Target: PTS EIIA type-2 domain-containing protein from Planctomycetota bacterium

Target sequence: MHLSEILTPKDLHLGFNPGDKWNGIRILVENLVAAGRLSSERQADVLEDVLEREHSMSTGMEDGIAIPHAAVEGIEEVLATVGFVDADAQLDFDAVDGLPTQVVVLLVIPREQKMLHIRTMAEVARVLGDQELLARLVACGDQDEAYTLLTSATHST

Starting minibinder: RRRRRRRLSREEQKENRREFMARLRALRRLEDELNEAAERDFEAYLDIAAEYEELLVELYEFYEEYMGW

Modelled complex:
């Protein structure tokens, strides 16, 4: 799978400056609803599941990536949205390497699909672990430009 | 939620996240090898694909045991 195949331009949140990881997660779940990816009736229960999962163990990884996520019932495919953090925001996800988070990928995953967690996370790490690409994505002027760049990057391998 | 998992200290959680990321990097490297083999050698491609699937299953089992609260 390619990351560009599970995202749309509306799922890309440029200039993401939530103040803390909890508000960051809330904004990203709101993005899924606003982009038409998640029913507004599911907003509260999906948010609760993601927050609960983050409370149990932080998803702040190495290389500036955080992947807050939850497996939920009643969805047919992975729902994803991405916050590209401003360089000076100093967003803390209790990362493994102790460094600020630069990109937050929210994943809402069908509970029945066991391997989809890992495949999706590996794709996220492959594409968004590229620091040069992240710098270019953050410099984009709008969501459509960022999505075009992301599509090119995911297919150039 | 899995009830078979004991509560982990913060240090244990970070070590598990570090190991998970290392294994994700290994999976990523096998994906690169798959892409290279697909252009040159279908027998190598099939062997690397088997390795990839095995690592994917091992990663999922690691996630379930240590990360998937």
């Amino acid at each position: 799978m390619h990351l560009s195949e599970i995202l749309t331009p509306k799922d890309l949140h440029l200039g993401f400056n939530p103040g803390d990881k909890w508000n960051g997660i809330r904004i990203l779940v709101e993005n899924l609803v606003a982009a038409g990816r998640l029913s507004s009736e599911r907003q509260a229960d999906v948010l609760e599941d993601v927050l609960e999962r983050e409370h149990s163990m932080s998803t702040g990884m190495e290389d500036g990536i955080a992947i807050p996520h939850a497996a939920v019932e009643g969805i047919e495919e992975v729902l994803a949205t991405v916050g590209f953090v401003d360089a000076d925001a100093q967003l803390d996800f209790d990362a493994v390497d102790g460094l600020p988070t630069q990109v937050v990928v929210l994943l809402v995953i069908p509970r029945e699909q066991k391997m989809l967690h890992i495949r999706t996370m590996a794709e996220v790490a492959r594409v968004l672990g590229d620091q040069e690409l992240l710098a270019r994505l953050v410099a984009c002027g709008d969501q459509d430009e960022a999505y075009t760049l992301l599509t090119s990057a995911t297919h150039s391998t | 939620r899995r009830r078979r998992r004991r509560r982990l200290s913060r240090e244990e959680q970070k070590e598990n996240r570090r190991e998970f990321m290392a294994r994700l990097r290994a999976l990523r490297r096998l994906e690169d090898e798959l892409n290279e083999a697909a252009e040159r050698d279908f027998e190598a491609y099939l062997d690397i694909a088997a390795e990839y699937e095995e690592l994917l299953v091992e990663l999922y089992e690691f996630y379930e045991e240590y990360m998937g609260w």

All structures and binding outcomes here are predictions from modeled complexes, not measurements.

## Variant 1

Do R1->H and W69->Q damage the binder's interface with the target?

Prediction: No, binding likely holds. Both are terminal loop positions. Binder residue 1 makes no steady contact either way, and glutamine gives up only W69's faint touch on target R53 and S56. The starting binder remains the working design.

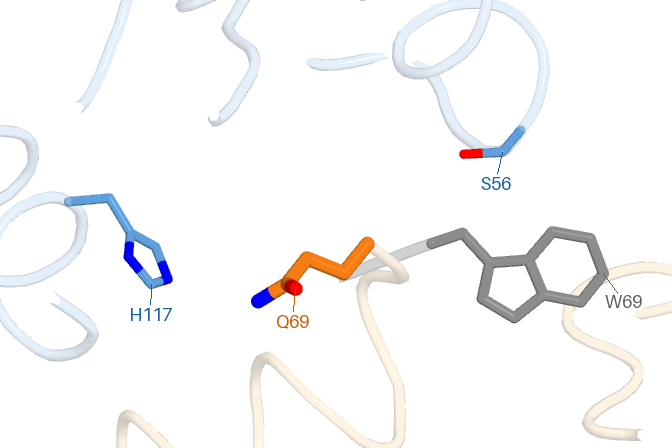
W69->Q near target S56 and H117, with the old side chain gray, the new one orange and target residues blue. Only one of the repeated predictions is pictured each time, with dashes for its possible hydrogen bonds; some don't hold up in repeat predictions, and the text doesn't count them.

## Variant 2

True or false: L24->I with Y63->F changes binding very little.

Prediction: False; binding improves. In binder helix 2, losing the hydroxyl ends Y63's hydrogen bond to target H69, and F63 packs against target H117, I118 and now M121. In helix 1, I24 keeps target A122 but loses M121. A nonpolar ring may suit this greasy patch, though neither mutation is tested alone. Both carry forward.

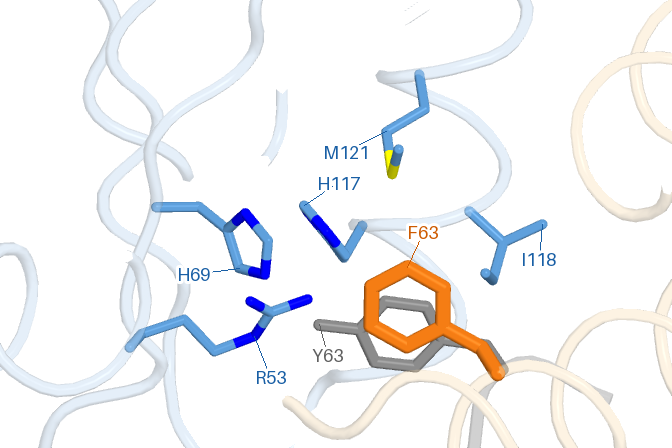
Y63->F with target H69, H117, I118 and M121.

## Variant 3

What is the binding outcome of Y52->N?

Prediction: A large reduction, with no reliable placement of the binder. Y52, in helix 2, only grazes target R119, too little to explain the loss. Its ring may support the binder's fold in a way that small, polar asparagine cannot. The mutation is dropped.

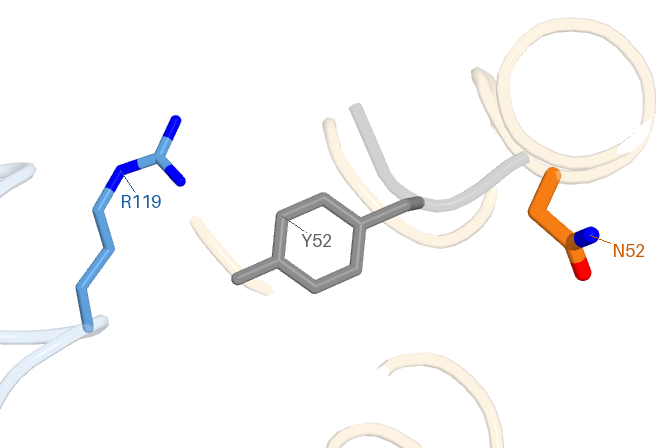
Y52->N near target R119, with the variant laid onto the earlier design's pose.

## Variant 4

Does Y60->V harm the interface?

Prediction: No, it likely benefits binding. This helix 2 position keeps target K114 and M115 and regains I118, while binder E64 forms a salt bridge with K114. Compact valine probably fits the nonpolar surface better and leaves room for that charge pair. V60 joins the working design.

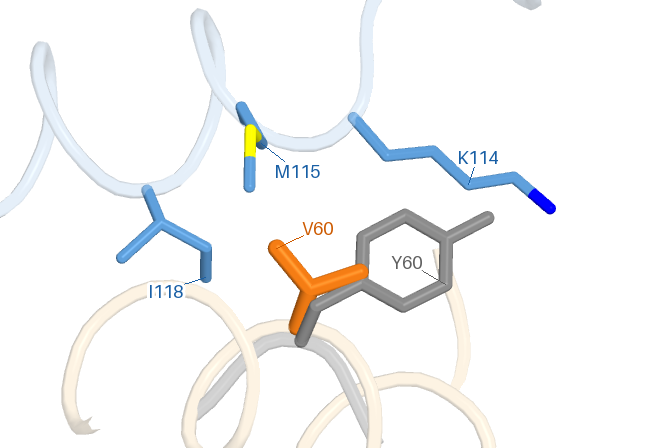
Y60->V with target K114, M115 and I118.

## Variant 5

True or false: compared with the working design, N16->A, V57->A and L59->T make little difference.

Prediction: False; binding strengthens. In helix 1, A16 loses a faint contact with target M57. In helix 2, A57 still brushes target M115 and T59 still rests on I118. Binder R5 now reaches target M57 and hydrogen-bonds to S56, as binder Q13 lets go of S56. Alanine may steady the helices, but no single mutation can be credited. All three are kept.

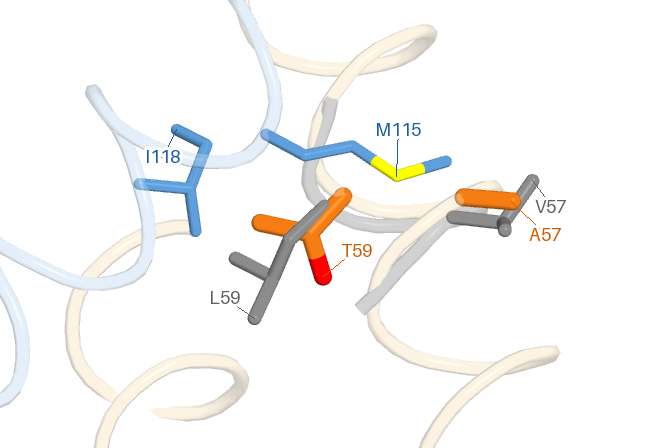
L59->T and V57->A with target M115 and I118.

## Variant 6

How does R2->E affect binding?

Prediction: No meaningful shift. In the binder's opening loop, R2 has no stable partner and E2 only skims target R111, so its charge seems unimportant. R2 stays.

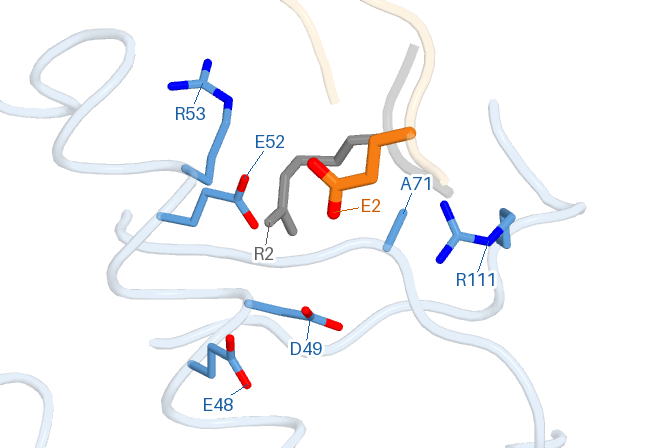
R2->E near target E52, R53 and R111.

## Variant 7

Do R18->Y and E64->R damage the interface?

Prediction: Yes, binding likely suffers badly. In helix 1, Y18 keeps target V96, adding a hydrogen bond to its backbone and contact with target E62. In helix 2, however, R64 loses the salt bridge to target K114, and binder R5 also detaches. A positive charge near that lysine is a plausible cause, though it is not isolated. Neither mutation is kept.

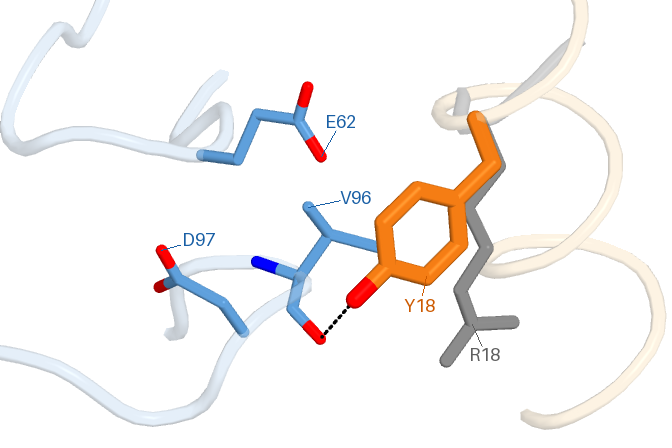
R18->Y with target E62, V96 and D97.

## Variant 8

True or false: R1->S with L8->M barely changes binding.

Prediction: True. In the opening loop, S1 removes a positive charge near target R111, and M8 grazes target M57 as leucine does. Binder R5 loses target S56 and M57 without evident cost, suggesting those contacts are dispensable. The working design stands.

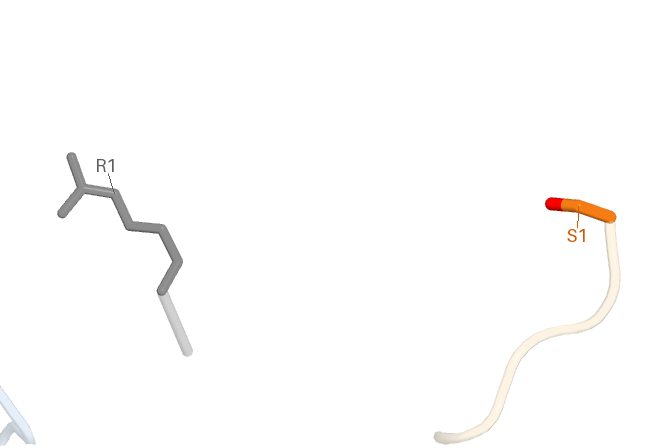
R1->S, with the old binder laid onto the new pose and no target residue close enough to draw.

## Variant 9

What is the outcome of R28->K with M67->V?

Prediction: A reduction in binding. K28, in helix 1, still lies against target R126. V67, in helix 2, keeps target M57 and the backbone hydrogen bond to R53. Binder M21 loses target E62, but the contacts offer no clear explanation. The pair is dropped.

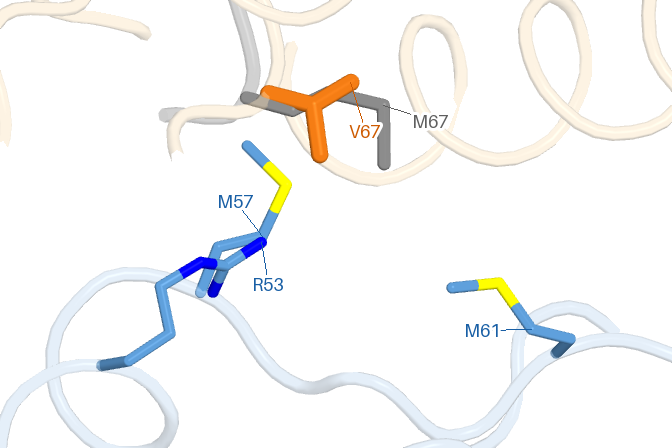
M67->V with target R53, M57 and M61.

## Variant 10

Does Y66->V weaken the interface?

Prediction: No, binding likely holds. Either side chain at this helix 2 position only brushes target M57, so the ring appears to add little. Binder M67's hydrogen bond to target R53 also disappears without clear cost. Y66 stays.

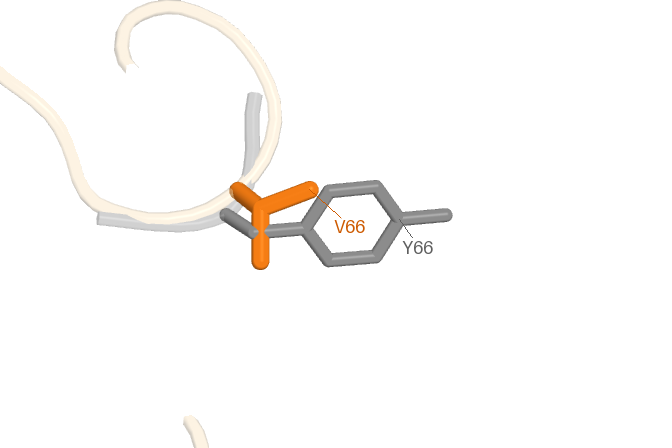
Y66->V, with no target residue close enough to draw.

## Variant 11

True or false: M21->F with E64->P leaves binding much as it is.

Prediction: False; binding deteriorates sharply, and the pose shifts. In helix 1, F21 keeps target M61 but trades E62 for G60 and V96. P64 loses the salt bridge to target K114 and, lacking a backbone NH, may distort helix 2. Either mutation could be responsible, and both are dropped.

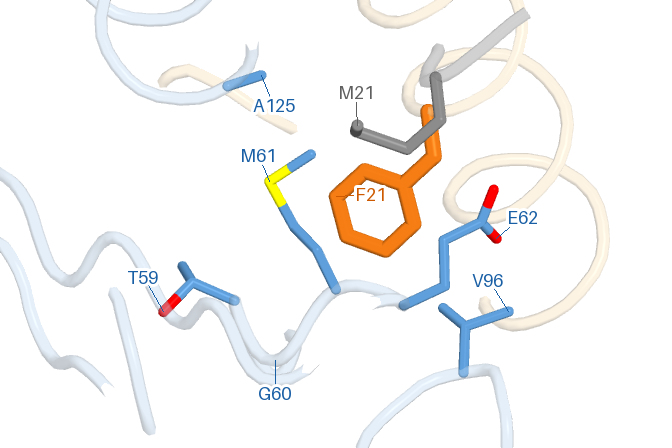
M21->F with target G60, M61, E62 and V96.

## Variant 12

What do I24->L and R28->K do to binding?

Prediction: An improvement. In helix 1, the restored L24 reaches target M121 again alongside A122. K28 remains near the like-charged target R126 but adds packing on A122 and E123, and a salt bridge to E123. That bridge is absent in variant 9, so lysine's value may depend on its neighbors. Both enter the working design.

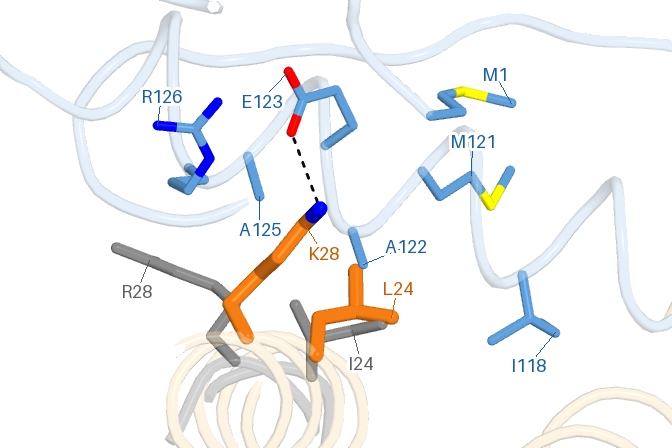
R28->K and I24->L with target M121, A122, E123 and R126.

## Variant 13

Do F20->L, M67->V and W69->F damage the interface?

Prediction: No, binding likely holds. In helix 1, L20 exchanges firm packing on target I118 and M121 for light contact with M61 and M121. V67 loses target M57 but keeps its backbone bond to R53. Terminal F69 covers target K114, H117 and I118 as tryptophan does, and adds a backbone hydrogen bond to A71. Gains may offset losses. None is kept.

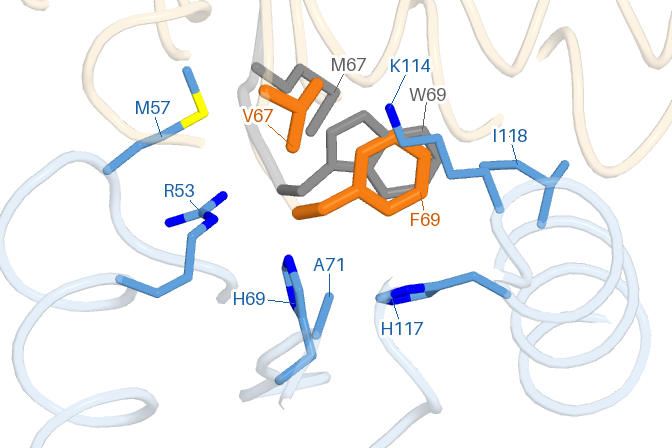
W69->F and M67->V with target R53, M57, A71, K114, H117 and I118.

## Variant 14

True or false: V60->R changes binding very little.

Prediction: False; binding deteriorates. Arginine in helix 2 still touches target K114 and M115 but loses I118, and binder E64's salt bridge to K114 breaks. A long, positive side chain probably suits neither the nonpolar patch nor the adjacent lysine. V60 stays.

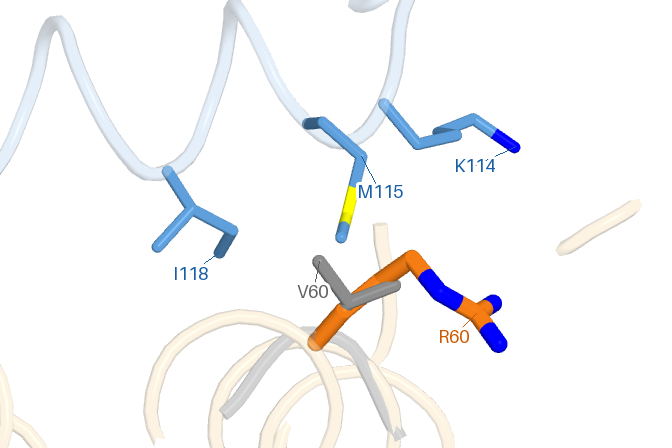
V60->R with target K114, M115 and I118.

## Variant 15

What is the binding outcome of R2->K with W69->F?

Prediction: No meaningful shift. At the binder's ends, K2 loses the contact R2 now makes with target R53, while F69 preserves packing on target K114, H117 and I118. Neither is adopted.

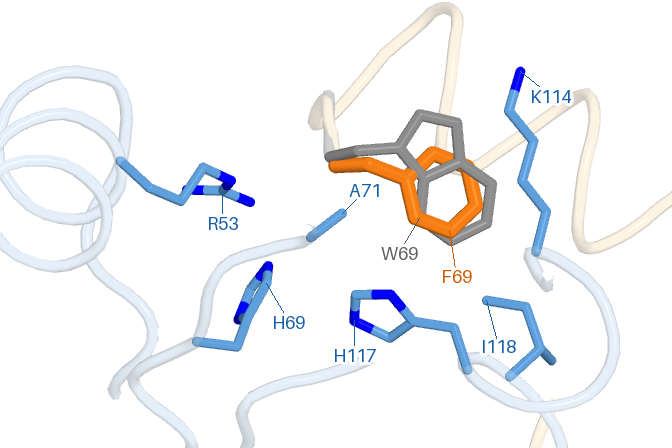
W69->F with target K114, H117 and I118.

## Variant 16

Does W69->F alone harm the interface?

Prediction: No, binding likely holds. Either terminal ring lies against target K114, H117 and I118, so the smaller aromatic seems sufficient. W69 stays.

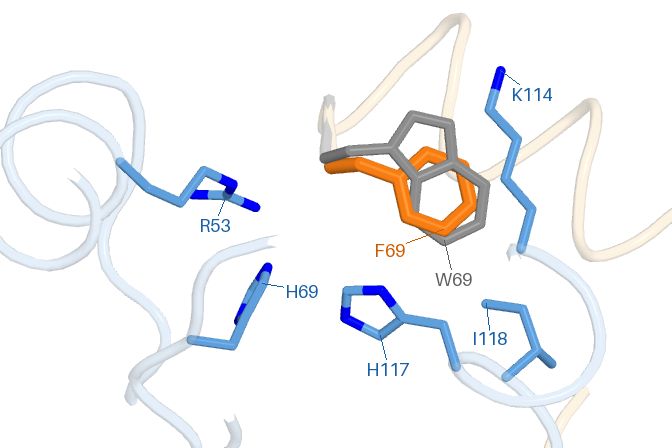
W69->F with target H69, K114, H117 and I118.

## Variant 17

True or false: I48->L has little effect on binding.

Prediction: True. Neither of these similar nonpolar side chains in helix 2 makes steady contact with the target. I48 stays.

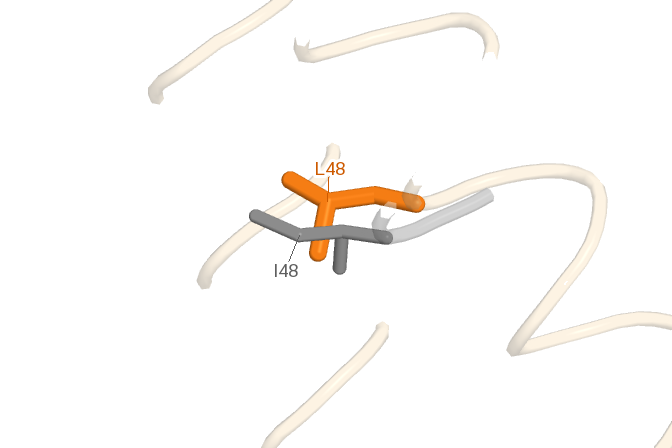
I48->L, with no target residue close enough to draw.

## Variant 18

How does binding respond to F20->N with F63->Y?

Prediction: A large reduction. N20 in helix 1 makes no steady contact, and Y63 in helix 2 moves to target H69 and H117. Both positions thus leave target I118 and M121, probably because more polar side chains suit that patch poorly. Their separate shares are unknown, and both are dropped.

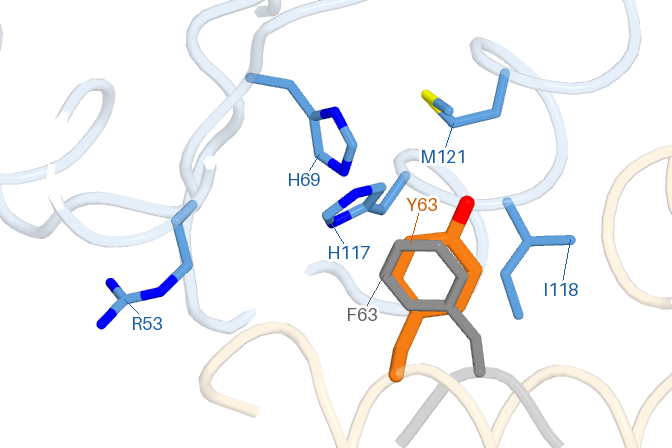
F63->Y with target H69, H117, I118 and M121.

## What does this target want from a binder?

The best design is variant 12, predicted to bind far better than the start, with a confidently modeled interface. It carries N16->A, R28->K, V57->A, L59->T, Y60->V and Y63->F.

Final sequence: RRRRRRRLSREEQKEARREFMARLRALKRLEDELNEAAERDFEAYLDIAAEYEELLAETVEFFEEYMGW

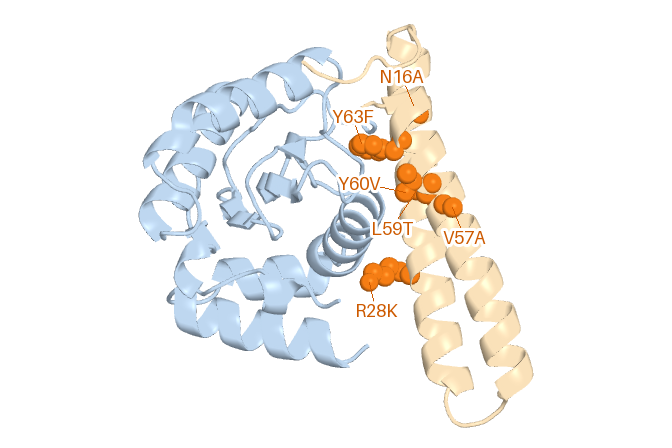
The final complex, with the target pale blue, the binder pale orange and side chains that differ from the start as orange spheres.

The predictions favor nonpolar cover over target M115, I118, M121 and A122. Binder F20, L24, L56, V60 and F63 supply it, with T59 and W69 alongside. Compact valine beats tyrosine and arginine at binder position 60, while the preference for phenylalanine at 63 rests on combined mutations.

Around this patch, the favored design pairs opposite charges: binder E64 with target K114, binder K28 with target E123, binder R25 with target E62 and binder R10 with target D94. Binder R17 hydrogen-bonds to target S58 and the backbones of G60 and D94, and binder M21 packs on target M61. R10, R17, R25 and L56 are never mutated, so their importance is inferred from contacts.

The predictions argue against arginine at binder position 60 and asparagine at 52, despite the latter position's minimal contact. Less directly, they disfavor arginine or proline at 64 and making 20 and 63 more polar together. The binder's ends, and positions 48 and 66, tolerate the substitutions tried.